The target was riboflavin synthase from Chloroflexota.

Target sequence: MFTGIVEEVGKIIKIEGKSFEIKGDIVTTDISNGDSIAVNGACLTVTNIENSIFTVDVTPETLSRTNLGELKNFDEVNLERSMTLGGRMGGHLVQGHVDCVCSVNSIEIIENQSLVSIELPISVKKYIVEKGYVAIDGISLTVVKKSDAIFSVAVIPYTLSNTVLKNRKKGDLLNLEVDIIAKYIEGFRQVDI

Starting binder sequence: SPEEEERERAAAEFVRRLHAIAREFARFKREYNAIKGDPGAEARKQRLKAEFARVKQRYRQLLAHYGRVRADARERARRRRQ

Computed backbone of the complex, before any changes:
């Protein structure tokens, strides 16, 4: 489990079949083989650590269901270790189970913030609510606005510059995890369908 | 209906218990941060690590329990639609 507070931007060093070697200076200071790490919000298991490079194996299902299938050597990724006592405060409860990918619709600068508008997938529309939480590429963000076709989040400069969001543009794929509270509440209500 | 009231009570209880777990995570992080630089506090640090692990286990158990409650409610509704 995670918080959606990204610890650093890592870099893909090598992709060999299902095996991803990733450079991360902060996350590699206190992890072991078998530990969980979120890569763009996808929970993966560490299989090897050498210096500042760790290795994860990515299943075909994860490659097809997340933006991890689009990664190439030297691409940047958001990294967060599994929740620890010494970890940062804030965010929300994030499982690291990506619900779907979604596309950037637009990015606008408003009053020293980036407003990121995202195409709203039908499969998760009911779980996205204004003032509710989402995790975008593993980043805990609050929904500012929702319509039938899009939703938006406001991203402060610190979050933008310290995550892969600094590199995102219209059409780019984002990993989306909806709030676990919204899933359980809506799941109870849908019993009536 | 009685069934709708039961579902609403289950959802409300899930939210309450999840928020309680989140508060415990935050409390243990605060307690750890207050002592992490103290070389004389190793026993307390280890006890806090054990308590934090227990809260993680209760979180997993909470999700498993209410996952079953939700699944049971969905199955009962499916049978009624027939």

All structures and binding outcomes described here were computed by prediction rather than measured.

## Variant 1: A22→E

With A22→E, in the binder's first helix, the design ended up with better predicted binding. Alanine had only grazed target L93, whereas glutamate rested against it. The gain probably came from reach, since the methylene groups of a glutamate can cover a leucine that alanine's methyl group hardly meets. This variant became the parent, the design on which further substitutions were made.

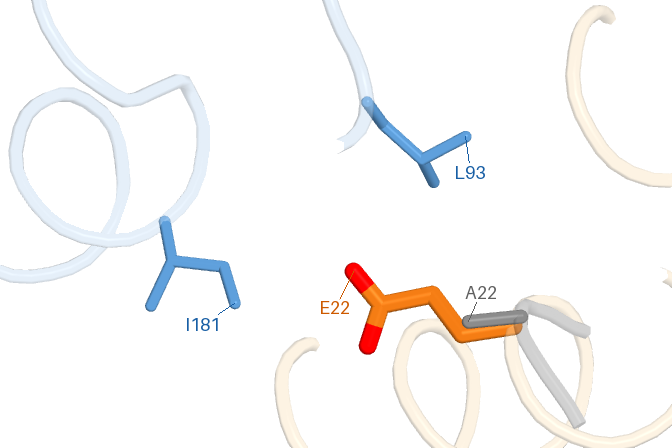
Binder A22→E near target L93 and I181, with the old side chain in gray, the new one in orange and target residues in blue. Only one of the repeated predictions is pictured each time, with dashes for its possible hydrogen bonds; the text goes by what most predictions agree on, which may be fewer bonds.

## Variant 2: V15→Y

For V15→Y, also in the first helix, the computed verdict was unfavorable. Valine had sat against target I185, but the tyrosine variant could not be placed reliably, so its contacts were unknown. A large ring may not have fitted a space suited to a small branched side chain. The parent kept V15.

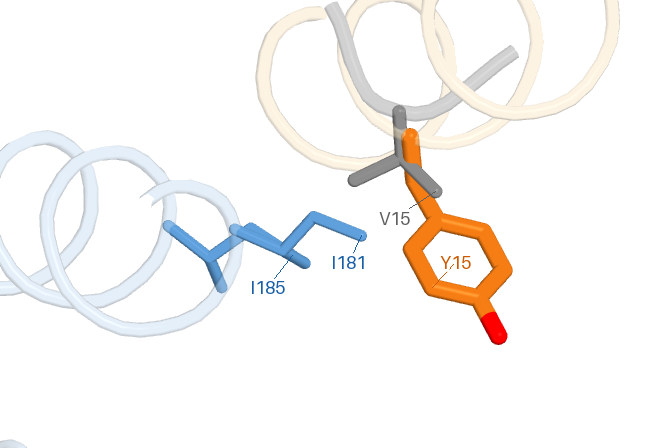
Binder V15→Y near target I181 and I185.

## Variant 3: F52→W

F52→W, in the second helix, appeared to impair predicted binding. Phenylalanine had lain against the target loop residues M83, T84 and L85, and tryptophan met the same ones. The contacts therefore did not explain the loss, although the larger ring may have matched the loop less well. F52 stayed.

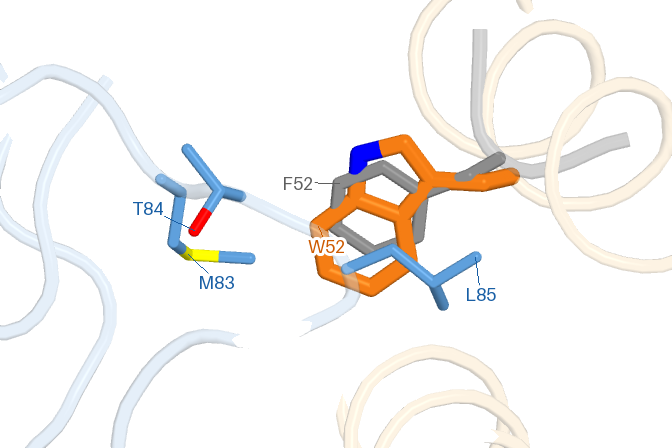
Binder F52→W beside target M83, T84 and L85.

## Variant 4: F52→I

At the same position, F52→I was a large predicted regression from the parent. No dependable arrangement of the complex emerged to compare with phenylalanine's hold on target M83, T84 and L85. Taken with the tryptophan result, this suggested that hydrophobicity alone was not enough and that the site preferred a flat ring of modest size. F52 was again retained.

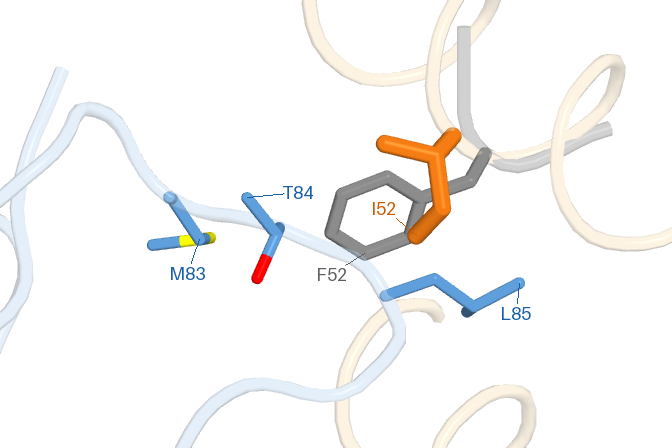
Binder F52→I, laid onto the parent's pose, beside target M83, T84 and L85.

## Variant 5: F28→L

As for F28→L, in the first helix, the binder was predicted to bind better. Both side chains only brushed target L85, so the local contacts offered no explanation. Elsewhere, binder L63 settled against target Y184 and binder R70 against target F188, while binder R7 lost its packing with F188. A small shift in how the helices sat may have been responsible. L28 was carried forward.

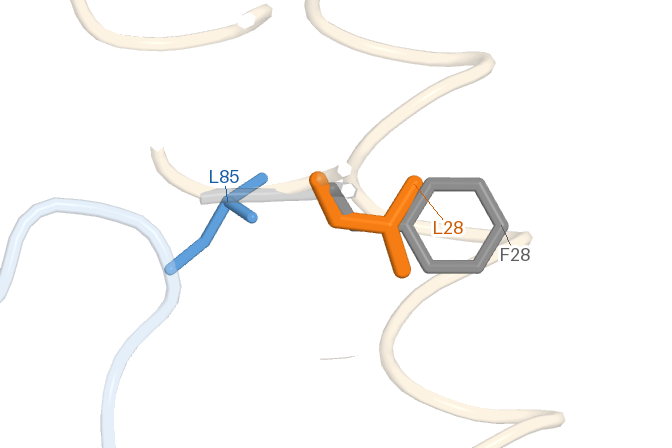
Binder F28→L next to target L85.

## Variant 6: L18→Y

Looking at L18→Y, in the first helix, the predicted verdict was favorable. Leucine had contacted target L93 and I181, and tyrosine kept both while extending to I180. Its ring plausibly covered more of this hydrophobic patch, where a target loop meets a helix. Along the same binder helix, R7 regained its packing with target F188, E8 formed a salt bridge with target R189, and F14 reached target I181. Y18 joined the parent.

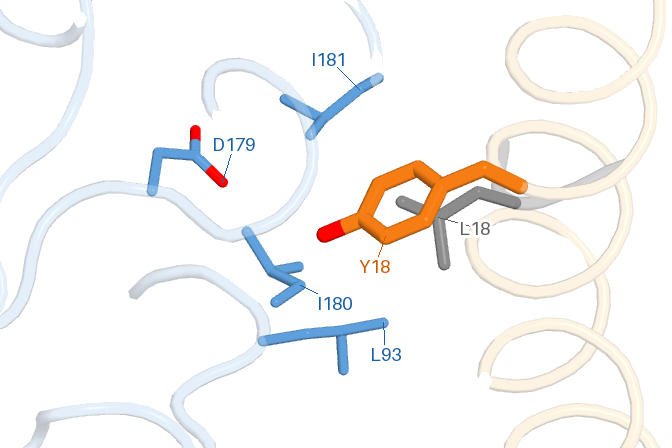
Binder L18→Y among target L93, D179, I180 and I181.

## Variant 7: L63→Y

L63→Y, in the second helix, appeared to weaken modelled binding. Leucine had leaned on target Y184, with its own backbone hydrogen-bonded to that residue. Tyrosine gave up both interactions and touched target Q95 and I180 instead. The new partners seemingly did not make up for the old one, and the parent kept L63.

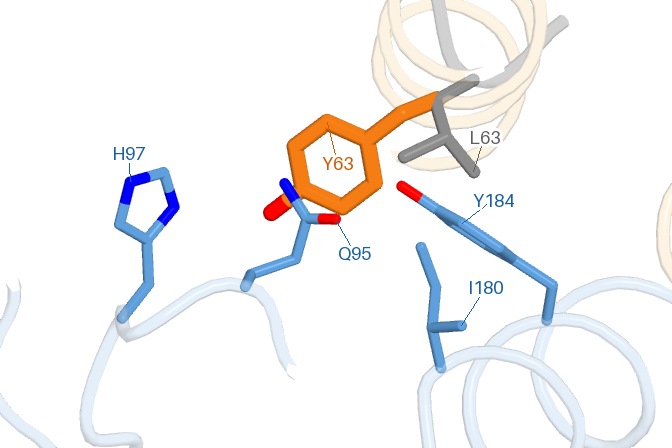
Binder L63→Y with target Q95, H97, I180 and Y184.

## Variant 8: R7→P and Y18→R

The first-helix pair R7→P and Y18→R was a computed step back from the parent. Proline still met target V191 but lost arginine's packing with F188 and its hydrogen bond to that residue's backbone. Binder R18 kept target L93 and I181, trading I180 for a salt bridge with D179. Among other shifts, binder E8 parted from target R189 and binder F14 from target F188.

Proline can disrupt a helix, and a charge can be costly in a hydrophobic patch, so either substitution could have contributed. Neither was kept.

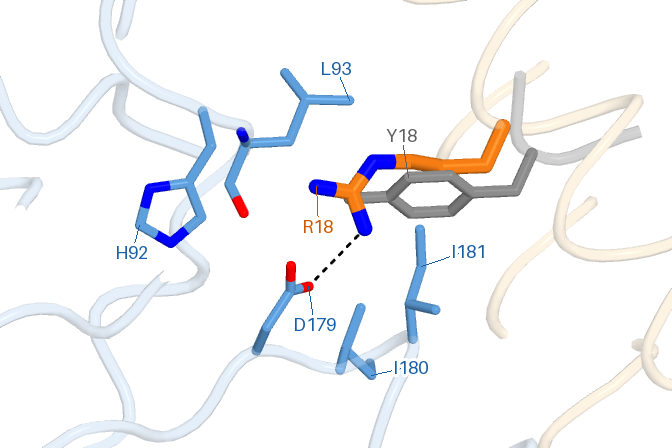
Binder Y18→R among target H92, L93, D179, I180 and I181.

## Variant 9: E8→D

With E8→D, in the first helix, the binder was expected to bind about as well as before. Glutamate had formed a salt bridge with target R189, whereas the shorter aspartate made no lasting contact with the target. Binder A73 meanwhile picked up target V191. The bridge may have been worth little, as is common for charge pairs exposed to water. The parent retained E8.

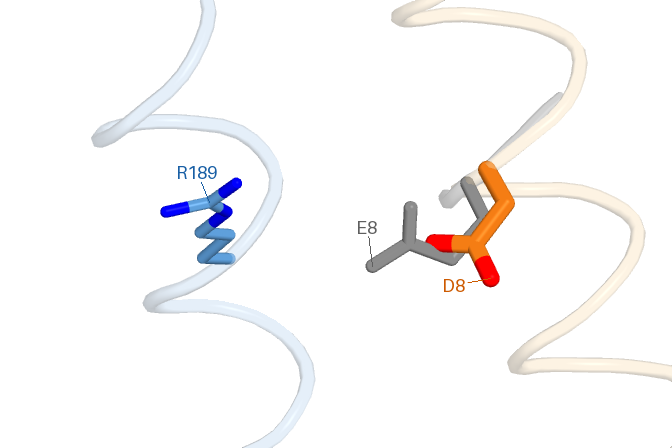
Binder E8→D near target R189.

## Variant 10: Y18→S and K29→H

For Y18→S together with K29→H, both in the first helix, the modelled verdict was unfavorable. Serine kept target I181 but no longer reached L93 or I180. Lysine had stretched along target M83, L85 and M89 and hydrogen-bonded to the backbone of R88. Histidine instead lay against target R88 and M89 and bonded to the backbone of L85 and G87. Binder Y59 also lost its packing with target Q95.

Reduced hydrophobic coverage was a likely cause, though the loss could not be assigned to either position. The parent was unchanged.

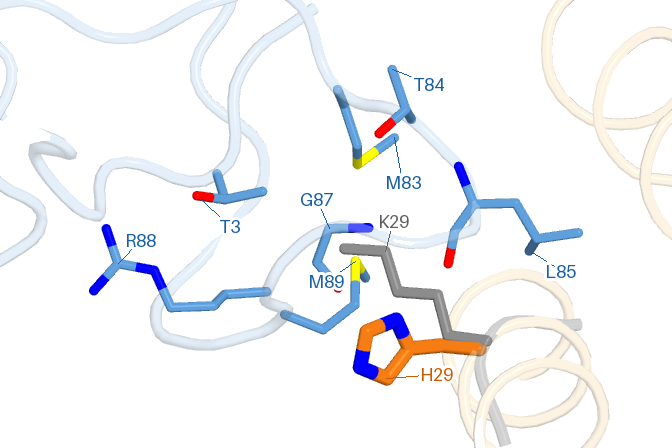
Binder K29→H beside target M83, L85, G87, R88 and M89.

## Variant 11: V69→I and R70→D

V69→I and R70→D, neighbors in the second helix, together appeared to impair computed binding. Valine had rested on target F188 and arginine on target G187, and each replacement only skimmed the same partner. Looser contact with this target helix may have mattered, as may aspartate's poor tendency to form helices, but the two effects were not separated. Both substitutions were dropped.

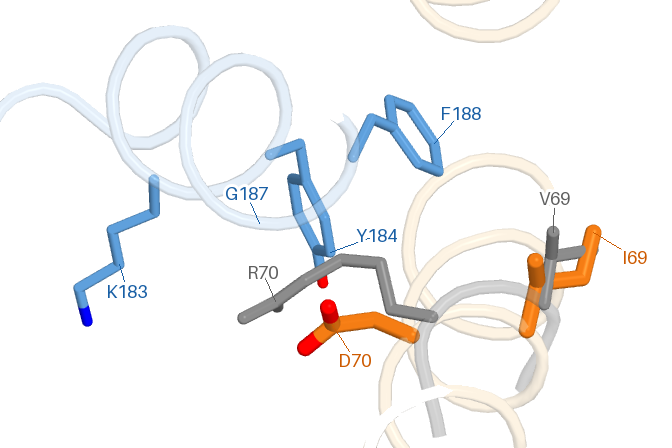
Binder V69→I and R70→D facing target K183, Y184, G187 and F188.

## Variant 12: F25→Y

F25→Y, in the first helix, was a predicted regression from the parent. Phenylalanine had nestled among target M1, M83 and L93, of which tyrosine kept only M83. Binder Y59 also lost its hydrogen bond and packing with target Q95. The added hydroxyl was probably hard to accommodate among these nonpolar side chains and displaced the ring. F25 stayed.

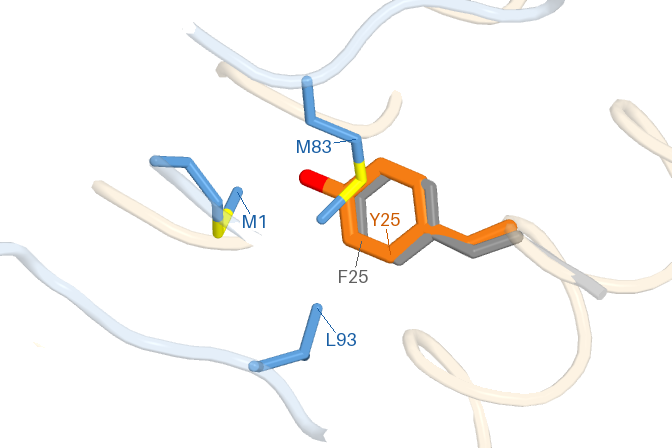
Binder F25→Y among target M1, M83 and L93.

## Variant 13: R7→L

As for R7→L, early in the first helix, predicted binding ended up about where it had been. Leucine kept target V191 and added I193, but lacked arginine's packing and hydrogen bond with F188. Binder E3 and E4 also reached target I193, and binder R70 bonded to the backbone of target K183, while binder E8 and F14 let go of target R189 and F188, respectively. These gains and losses may have roughly canceled. The parent kept R7.

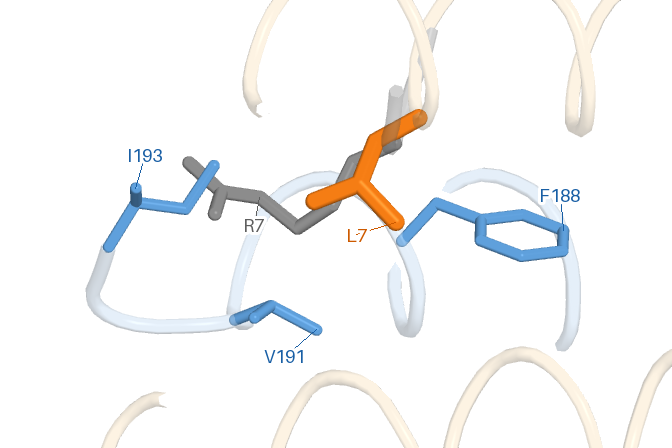
Binder R7→L near target F188, V191 and I193.

## Variant 14: R70→G and A73→L

Looking at R70→G with A73→L, in the second helix, the computed verdict was favorable. Arginine had pressed against target G187, while glycine made only light contact with G187 and F188. Alanine had lacked a consistent partner, and leucine just reached target F188 and V191. Binder R74 gained a hydrogen bond to the backbone of target G187, and binder R7 lost its bond to the backbone of target F188.

Such light contacts did not fully explain the gain. Moving bulk about one turn along the helix may have let it settle differently, but neither substitution could be credited alone. Both were carried forward.

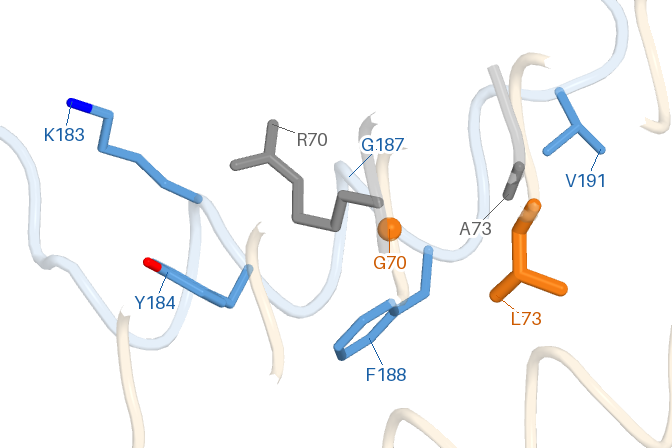
Binder R70→G and A73→L facing target K183, Y184, G187, F188 and V191.

## Variant 15: Y32→A

Y32→A, late in the first helix, appeared to reduce predicted binding. Tyrosine had covered target L85 and G86, whereas alanine touched only L85. Binder K29 and K49 lost their contacts with target L85 as well. The ring may thus have helped hold this loop against both binder helices. Y32 was retained.

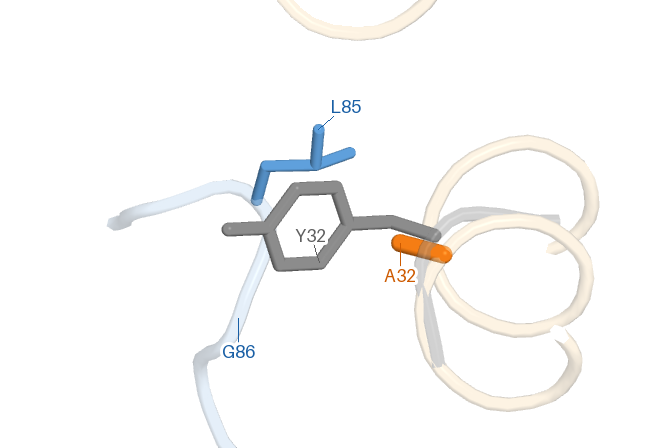
Binder Y32→A beside target L85 and G86.

## Variant 16: R74→Q

R74→Q, in the second helix, brought essentially no predicted change from the parent. Glutamine preserved the hydrogen bond to the backbone of target G187 and added one to that of Q190. Binder R7 moved from target V191 to R189, and binder K29 and K49 lost target L85. A neutral donor seemed able to stand in for arginine, with no net benefit from the extra bond. The parent kept R74.

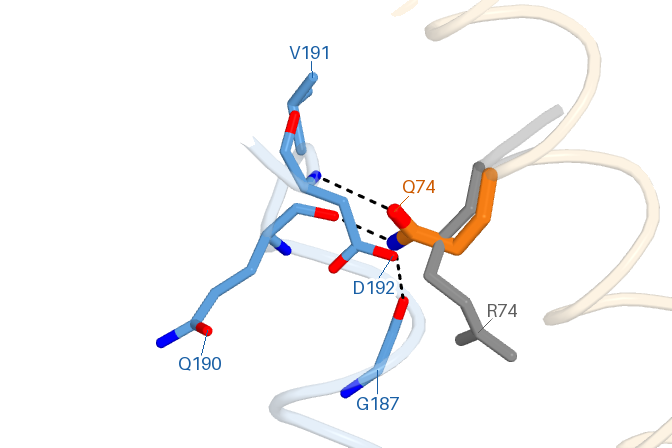
Binder R74→Q near target G187, Q190, V191 and D192.

## The resulting design

The best design was variant 14, which carried L18→Y, A22→E, F28→L, R70→G and A73→L. It was predicted to bind far better than the starting binder, and its interface was modelled with confidence.

Final binder sequence: SPEEEERERAAAEFVRRYHAIEREFARLKREYNAIKGDPGAEARKQRLKAEFARVKQRYRQLLAHYGRVGADLRERARRRRQ

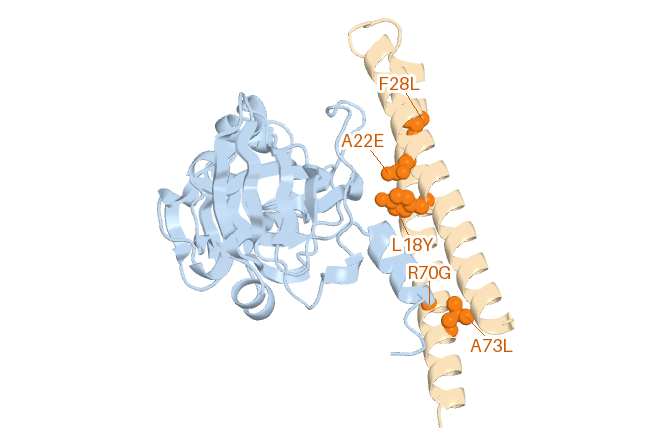
The whole final complex, with the target in pale blue, the binder in pale orange and the side chains that differ from the start as orange spheres.

## What the predictions favored

The predictions favored a binder that covered two largely hydrophobic regions of the target with side chains of closely matched size. Around target M1 and the loop from M83 to L93, they preferred phenylalanine at binder positions 25 and 52, tyrosine over alanine at 32, the reach of glutamate at 22 and leucine over phenylalanine at 28. Binder K29 and Y59 added both packing and hydrogen bonds nearby.

Along the target helix from I180 to R189, they favored tyrosine at binder position 18, valine at 15 and leucine at 63. The binder's F14 and Y66, which were never varied, lay against target Y184 and F188. Glycine at binder position 70 and leucine at 73 were favored as a pair. Charged residues at the edge seemed less important, since R7→L, E8→D and R74→Q each left predicted binding about the same.

The changes to avoid, by these predictions, were tyrosine at binder positions 15, 25 or 63, alanine at 32, and tryptophan or especially isoleucine at 52. R7→P with Y18→R, Y18→S with K29→H, and V69→I with R70→D were disfavored as pairs. Overall, a larger side chain tended to be favored where it kept the existing hydrophobic contacts and extended them, while a new salt bridge or hydrogen bond was no guarantee of a predicted gain.